# A nanobody against a universal stress protein

The target is a universal stress protein, or possibly one domain of it.

Target sequence: MKDILIAVDGSAKTISKGMRLSVAKTLSNVCPDSKILFCQITDKNIIELDIDLFFKYDHLLCGTKADIDLIYSIDDFDHKFLITDNSNIESSENLNVILY

Starting nanobody: QVQLQESGGGLVQPGGSLRLSCAASGFVRYANIKGWFRQAPGKEREFVAASSKSGGSTNYADSVKGRFTISTDNAKNTVYLQMNSLNSGDTAVYYCAAALRKYIPWDDPDEYGYWGQGTQVTVSS

Backbone model:
């Protein structure tokens, strides 16, 4: 069983179709027996999200610019995914960036 | 969402002791730094103590060194502040705070992304 972090970029205040599709694709690509923690990332905090509510409502919590150093500061996950529209963020060995 | 909850505040005589607790939930459980700040009426919030996630590194304000001890219980996601030899200058609202980042100035409240609601400590003669 793997501990998986899936994060959406909190700077996007509305949940777009592209963001939803990217999250859905990412969920379908992880092992079914994985422990998944779904969250929003902001400039100071990481906020747990409910996956069902994410697909039901049109907007995230009031967010600020995502700071990816927060994701890198947490070593507790085997795999980390960041869904973002910021093309300046690059994937690394320990972070899979999904552009939407 | 409340992700840090303080407890253990109260009224204590000078020279007495008190132990504060701060229970972490949500992503705060993964924070690299947890600590305590305090604010007396009419004063700015000041740093008291902070600890690394492992408990292996600690830092204290000069005014509390030797009297206060910060400790962690990672199984309970709780950080503690043992306060001994209390005096009237220790009267304040004590706030638990947490930062996800490792390499920050630990005494800078602007670097902490998570805050509790505070617990009152009163040292009365």
């Amino acid at each position: 069983m793997k501990d998986i972090l899936i994060a959406v970029d909190g700077s996007a205040k509305t949940i777009s179709k592209g963001m939803r599709l990217s999250v859905a694709k990412t969920l379908s690509n992880v092992c079914p027996d994985s422990k998944i923690l779904f969250c929003q990332i902001t400039d100071k905090n990481i906020i747990e999200l409910d996956i069902d509510l994410f697909f039901k409502y049109d907007h995230l919590l009031c967010g600020t610019k995502a700071d990816i150093d927060l994701i890198y500061s947490i070593d507790d996950f085997d795999h980390k995914f960041l869904i973002t529209d910021n093309s300046n963020i690059e994937s690394s060995e320990n972070l899979n960036v999904i552009l939407y | 969402q409340v992700q840090l909850q303080e407890s253990g505040g109260g009224l204590v005589q000078p020279g007495g002791s008190l132990r504060l607790s701060c229970a972490a939930s949500g992503f705060v459980r993964y924070a690299n730094i947890k600590g305590w700040f305090r604010q007396a009426p009419g004063k700015e919030r000041e740093f008291v103590a902070a600890s690394s996630k492992s408990g292996g590194s600690t830092n204290y304000a000069d005014s509390v060194k030797g009297r206060f001890t910060i400790s962690t219980d990672n199984a309970k996601n709780t950080v503690y502040l043992q306060m001994n030899s209390l005096n009237s200058g220790d009267t304040a609202v004590y706030y638990c705070a947490a930062a996800l980042r490792k390499y920050i100035p630990w005494d800078d409240p602007d670097e902490y992304g998570y805050w509790g609601q505070g617990t009152q400590v009163t040292v009365s003669s």

The target's site includes strand residues Leu37, Ile46 and Glu48, a loop from Asp43 to Asn45, and a stretch of helix and loop from Asp67 to Phe77. Numbering is sequential along each chain and follows no antibody scheme.

All structures and outcomes here are computed predictions, judged at the interface, and nothing is measured. Each step mutates the running best and is compared with it. That is initially the starting nanobody, which has no reliable predicted pose.

## CDR3 and the target's helical stretch

Step 1 makes R101E, reversing the charge of a CDR3 arginine whose contacts are unknown. The variant scores below the start. It also lacks a dependable pose, so no contact explains the result.

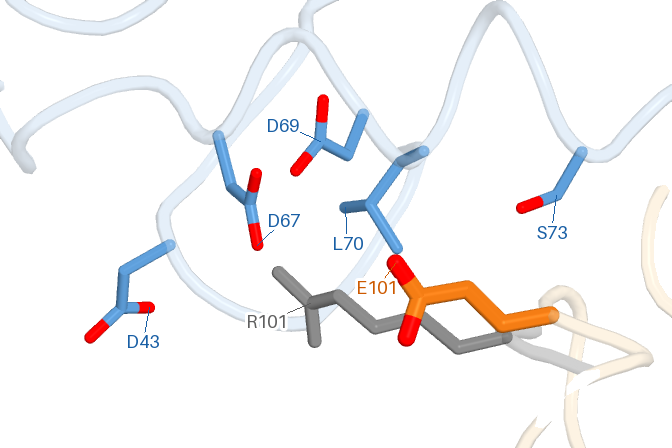
R101E near target Asp43, Asp67 and Leu70, with the old side chain gray, the new one orange and target residues blue. In every panel, a dashed line is a polar contact in that particular model; the text counts only contacts that most of the models share.

Step 2 combines L100I, R101K and P105D, all at CDR3 positions with no established contacts. The design ranks better and becomes the running best. A pose emerges in which Ile100 rests against target Ile46, Leu70 and Ile74. Lys101 lies along target Asp67 and Leu70, forms a salt bridge with Asp67 and hydrogen-bonds to the Asp43 backbone. Asp105 has no lasting partner. Pairing a greasy side chain with a greasy patch, and a base with an acid, plausibly helps, but no single mutation can be credited.

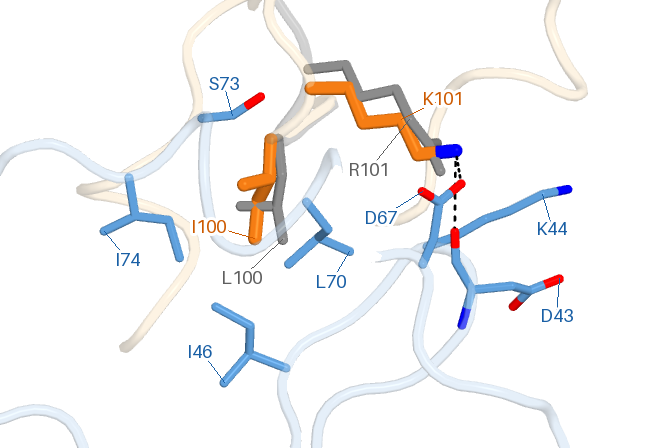
L100I and R101K beside target Ile46, Asp67, Leu70 and Ile74.

Step 3 tests K101N, replacing the lysine that reaches target Asp43, Asp67 and Leu70. This is predicted to destabilize the complex. Asn101 touches target Asp69 and Leu70, and the nanobody's Tyr103 picks up Asp69, but the salt bridge and hydrogen bond vanish. A short, neutral amide probably serves this acidic edge less well.

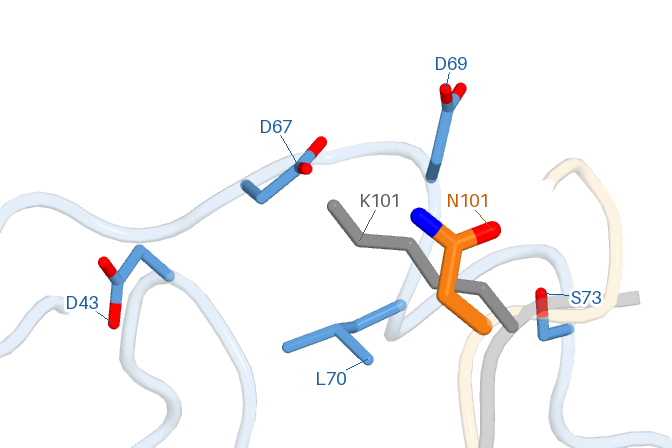
K101N with target Asp43, Asp67, Asp69 and Leu70.

Step 4 pairs K101N with I100F, changing both that lysine and the isoleucine on target Ile46, Leu70 and Ile74. The pair scores far below the running best and has no reliable pose. Since K101N alone costs less, phenylalanine seems to add harm, perhaps because its ring is too bulky.

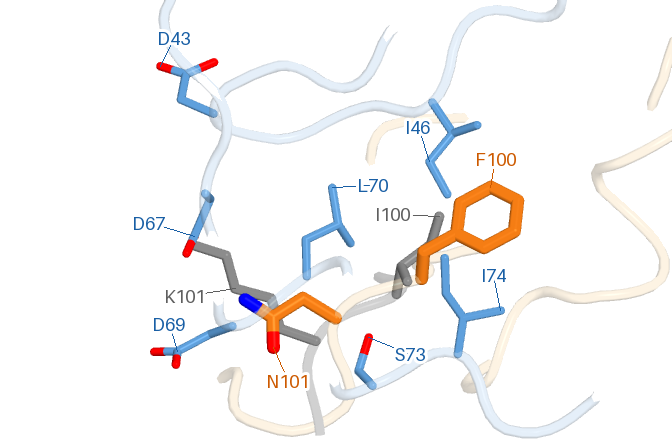
I100F and K101N near target Ile46, Asp67, Leu70 and Ile74.

## CDR1, CDR3 and the hydrophobic patch

Step 5 introduces F27Y and I100T. Phe27, in CDR1, lies against target Leu37, Cys39, Ile46 and Glu48, while Ile100 covers the neighboring patch. The result ranks far worse, and its pose is uncertain. Both mutations bring a hydroxyl to largely nonpolar surroundings, so either could be responsible.

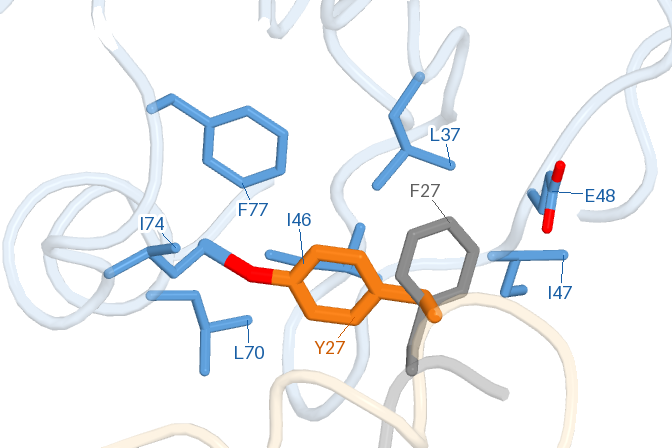
F27Y near target Leu37, Ile46 and Glu48.

In step 6, Y30A removes a CDR1 ring that touches target Leu37, Ile74, Asp76 and Phe77. The variant scores below the running best. Ala30 keeps no consistent contact, and the nanobody's Lys101 loses its hydrogen bond to target Asp43. A methyl group is presumably too small to cover this surface.

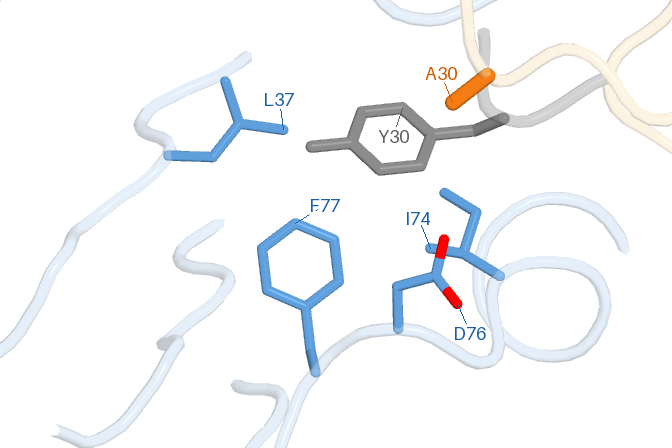
Y30A with target Leu37, Ile74, Asp76 and Phe77.

Step 7 applies I100L, K101R and P109E. It returns the residues facing target Ile46 and Asp67 to their starting identities and replaces a CDR3 proline with no regular partner. The design ranks worse, with no trustworthy pose. Asp105 is still present, which suggests that step 2 owes something to Ile100 or Lys101, although P109E clouds the comparison.

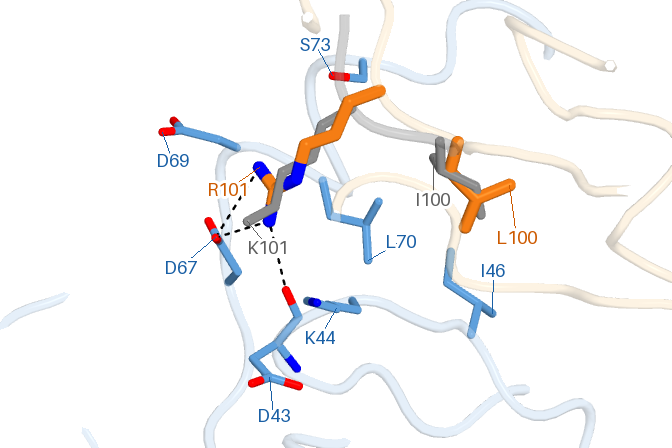
I100L and K101R near target Ile46, Asp67 and Leu70.

Step 8 makes F27L alone, at the ring contacting target Leu37, Cys39, Ile46 and Glu48. The mutation is predicted to stabilize the complex and is carried forward. Leu27 gives up target Cys39, gains Ile47 and keeps the rest, so an aliphatic side chain may fit these strands more comfortably. The nanobody's Lys101 loses its bond to target Asp43, which therefore looks dispensable.

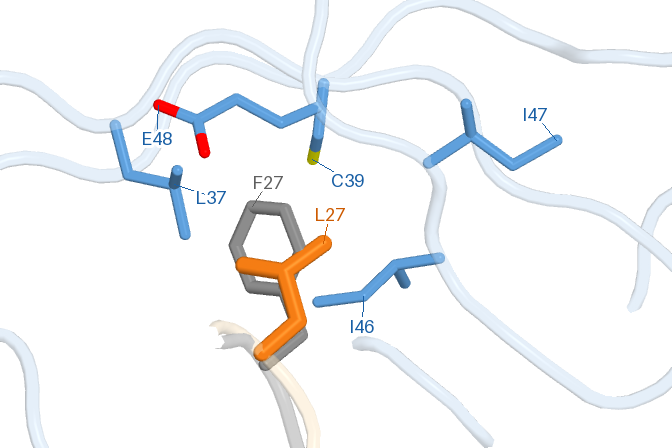
F27L with target Leu37, Cys39, Ile46, Ile47 and Glu48.

Step 9 brings together L27M, S52N and I100S. Leu27 sits on the target's strands, Ser52 in CDR2 has no steady partner, and Ile100 covers target Ile46, Leu70 and Ile74. The combination scores below the running best. Met27 keeps leucine's contacts and Asn52 gains none, while Ser100 only grazes target Lys44, Leu70 and Ser73. Lost hydrophobic packing at position 100 is the likeliest cause.

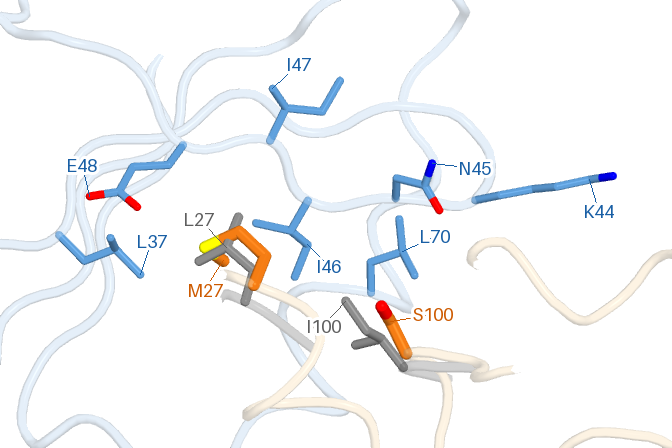
L27M and I100S with target Leu37, Lys44, Ile46, Glu48 and Leu70.

## The patch and its polar borders

Step 10 tries Y30K and D110E. Tyr30 spans target Leu37, Ile74, Asp76 and Phe77, and Asp110 in CDR3 makes a backbone hydrogen bond to target Lys44. The variant ranks worse. Glu110 keeps that bond and adds a salt bridge to Lys44, but Lys30 touches only target Phe77, and the nanobody's Leu27 loses target Ile47. The new charge pair apparently cannot make up for the lost packing.

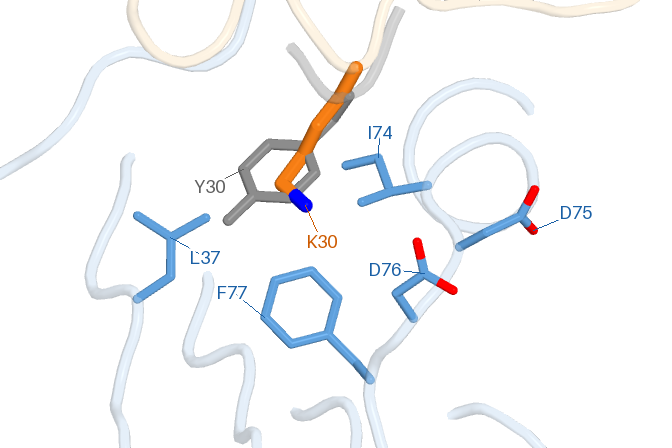
Y30K with target Leu37, Ile74, Asp76 and Phe77.

Step 11 changes the same tyrosine and two CDR3 residues, with Y30R, G113N and Y114F. Gly113 makes a backbone hydrogen bond to target Asn45, while Tyr114 leans on Asn45 and bonds to the Ile46 backbone. Together the mutations are predicted to destabilize the complex greatly.

Arg30 loses target Leu37 but gains a salt bridge to Asp3 and hydrogen bonds to the Asp75 and Asp76 backbones. Asn113 bonds to the target's Lys44 backbone instead, and Phe114 hardly reaches the target. The nanobody's Lys102 also leaves target Ser73, and its Arg29 approaches the like-charged target Lys35. These scattered disruptions probably outweigh arginine's new bonds.

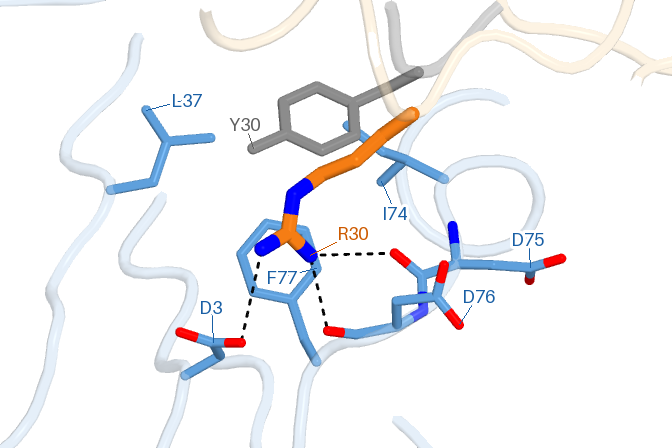
Y30R with target Asp3, Leu37, Asp75, Asp76 and Phe77.

Step 12 makes I100F and K101N again, now with Leu27 present. Ile100 still covers the patch, and Lys101 contacts target Asp67, Asp69 and Leu70. The design scores far below the running best and has no dependable pose. Leucine in CDR1 does not offset the likely costs of a bulky ring and a missing charge.

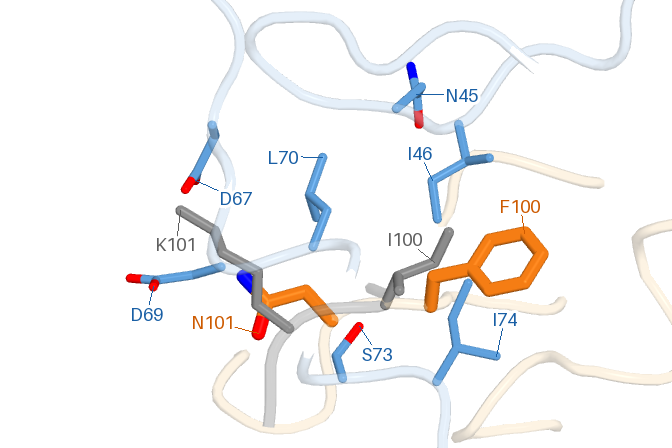
I100F and K101N near target Ile46, Asp67, Asp69 and Leu70.

Step 13 makes L27M and S52N, replacing the leucine on target Leu37, Ile46, Ile47 and Glu48 and the CDR2 serine without a partner. This ranks far better and becomes the running best. Met27 contacts target Leu37, Ile46 and Glu48, while Asn52 has no lasting contact. Flexible methionine may settle well on the strands, but the contacts do not explain so large a gain, and the two mutations cannot be separated. Step 9 differs from this design only by I100S, which isolates the serine as costly.

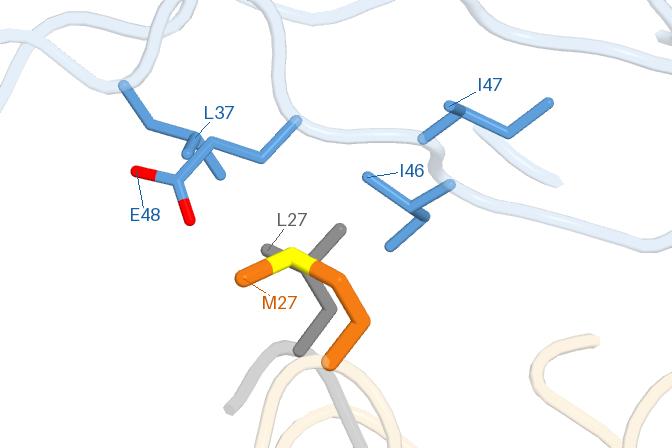
L27M with target Leu37, Ile46, Ile47 and Glu48.

## The central contacts and nearby loop positions

Step 14 combines Y30M and I100Q. Tyr30 now touches target Ile46 as well as Leu37, Ile74, Asp76 and Phe77, and Ile100 shares Ile46 and Ile74 with it. The variant scores far below the running best, with no reliable pose. Removing the ring and adding a polar amide probably spoils packing across the same patch.

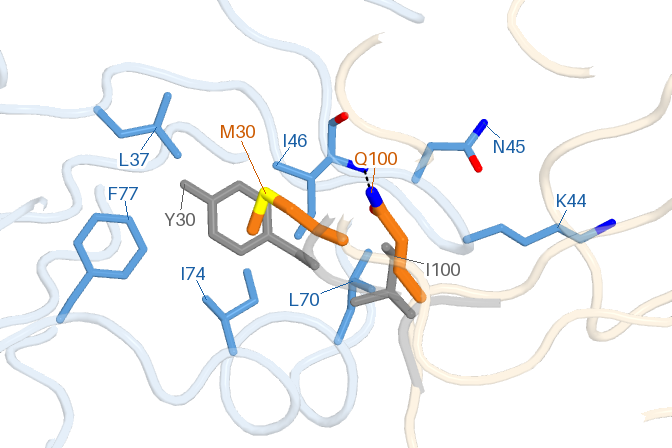
Y30M and I100Q near target Leu37, Ile46, Leu70, Ile74 and Phe77.

Step 15 makes V28A, I100S and P109E. Of the old residues, only Ile100 consistently touches the target. The design ranks far worse. Ala28 and Glu109 find no partners, and Ser100 merely brushes the surface. The nanobody's Tyr30 loses target Ile46 and its Lys102 loses a backbone bond to target Ser73, though its Lys53 gains a salt bridge to target Asp76. Serine again seems too small and polar.

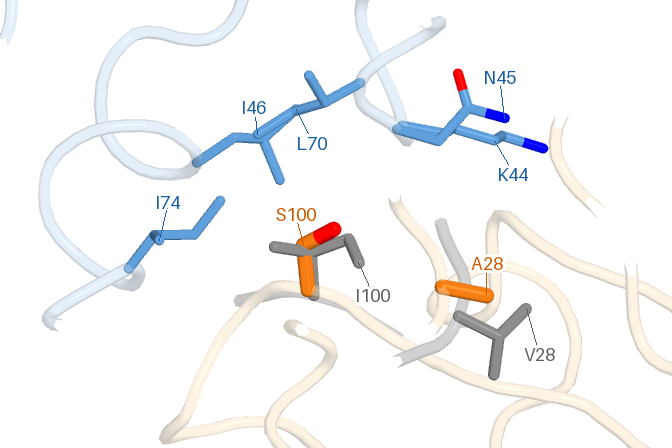
I100S and V28A, with target Asn45, Ile46, Leu70 and Ile74.

Step 16 applies M27F and K101R, changing the methionine on the target's strands and the lysine paired with target Asp67. The prediction is a strongly destabilized complex. Phe27 contacts target Leu5, Leu37 and Ile46, and Arg101 keeps the salt bridge and bonds to the target's Asp43 backbone. However, the nanobody's Tyr30 and Ile100 both lose target Ile46. The larger side chains may displace this central packing, even with the charge preserved.

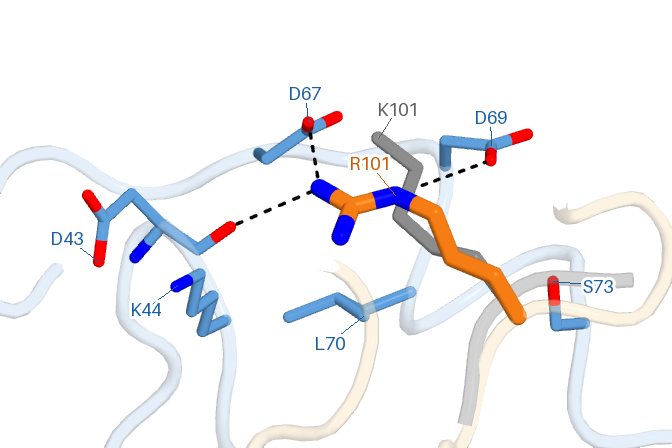
K101R with target Asp43, Asp67, Asp69 and Leu70.

Step 17 tests A99S and W106M, at CDR3 positions without steady target contacts. The pair scores far below the running best. Neither new residue engages the target, and the nanobody's Tyr30 loses target Ile46. That hardly explains the size of the drop, so the old residues may help hold the loop's shape.

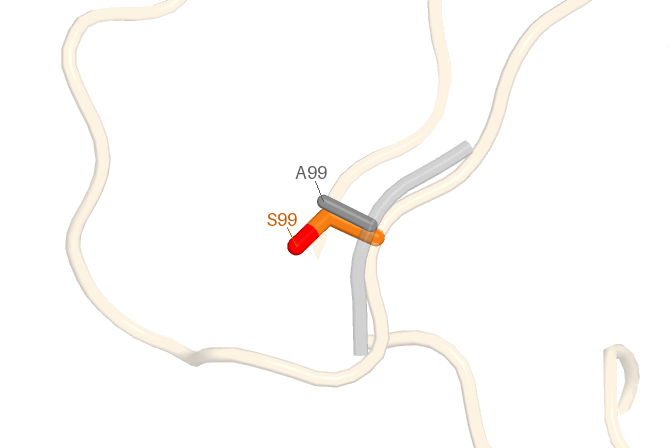
A99S, with no target residue close enough to be drawn.

Step 18 introduces Y30H, I100R and K101G, replacing the tyrosine and isoleucine on the patch and the lysine at target Asp67. The variant ranks far worse and cannot be placed with confidence. A more polar ring, a charge on the hydrophobic surface and a missing salt bridge could each contribute.

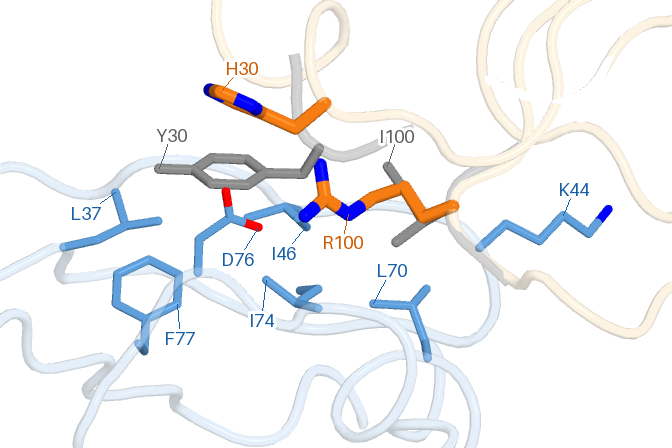
Y30H and I100R laid onto the earlier design's pose, near target Leu37, Ile46, Leu70, Ile74 and Phe77.

Step 19 makes Y30F, D110E and Y112Q. Tyr30 covers the patch through to target Asp76 and Phe77, Asp110 has its backbone bond to target Lys44, and Tyr112 in CDR3 only skims that lysine. The mutations are predicted to destabilize the complex substantially, and the pose becomes uncertain. The hydroxyl of Tyr30 might matter, but so might either CDR3 change.

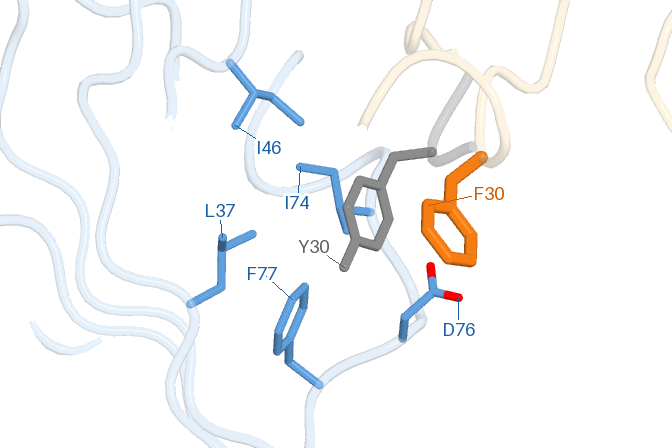
Y30F laid onto the earlier design's pose, near target Leu37, Ile46, Ile74, Asp76 and Phe77.

## The whole interface

The best design comes from step 13 and carries F27M, S52N, L100I, R101K and P105D. It ranks far better than the start, and its predicted interface is moderately confident.

Final nanobody: QVQLQESGGGLVQPGGSLRLSCAASGMVRYANIKGWFRQAPGKEREFVAASNKSGGSTNYADSVKGRFTISTDNAKNTVYLQMNSLNSGDTAVYYCAAAIKKYIDWDDPDEYGYWGQGTQVTVSS

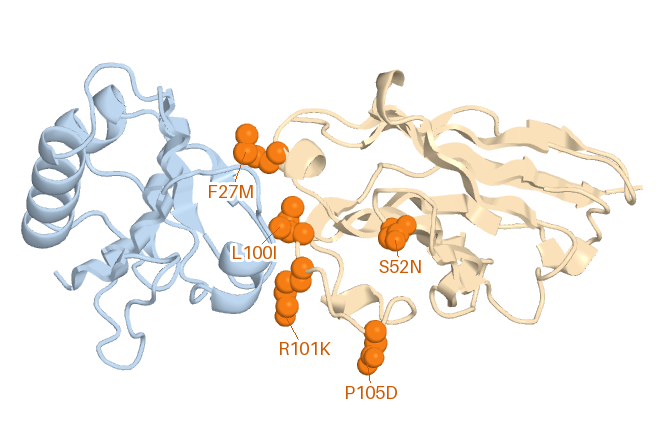
The final complex, with the target pale blue, the nanobody pale orange and side chains that differ from the start as orange spheres.

The predictions favor covering the target's Leu37, Ile46, Leu70, Ile74 and Phe77 with well-fitted, largely hydrophobic side chains. On the nanobody, that means an aliphatic residue at 27 (leucine, or methionine as tested with Asn52), tyrosine's broad ring at 30 and isoleucine at 100.

At the border, they favor Lys101 paired with target Asp67. The modelled interface also uses the nanobody's Asn32 and Lys102 to hydrogen-bond with target Ser73, and Lys102 to form a salt bridge with target Asp75. Its Asp110, Gly113 and Tyr114 make backbone-mediated hydrogen bonds along target Lys44 to Ile46.

The predictions disfavor aromatic rings at 27, small or charged residues at 30, polar or bulky ones at 100, and losing the lysine at 101, though many of these were tested only in combination. They also argue against trading central packing for extra salt bridges, or assuming that a loop residue with no target contact is free to change.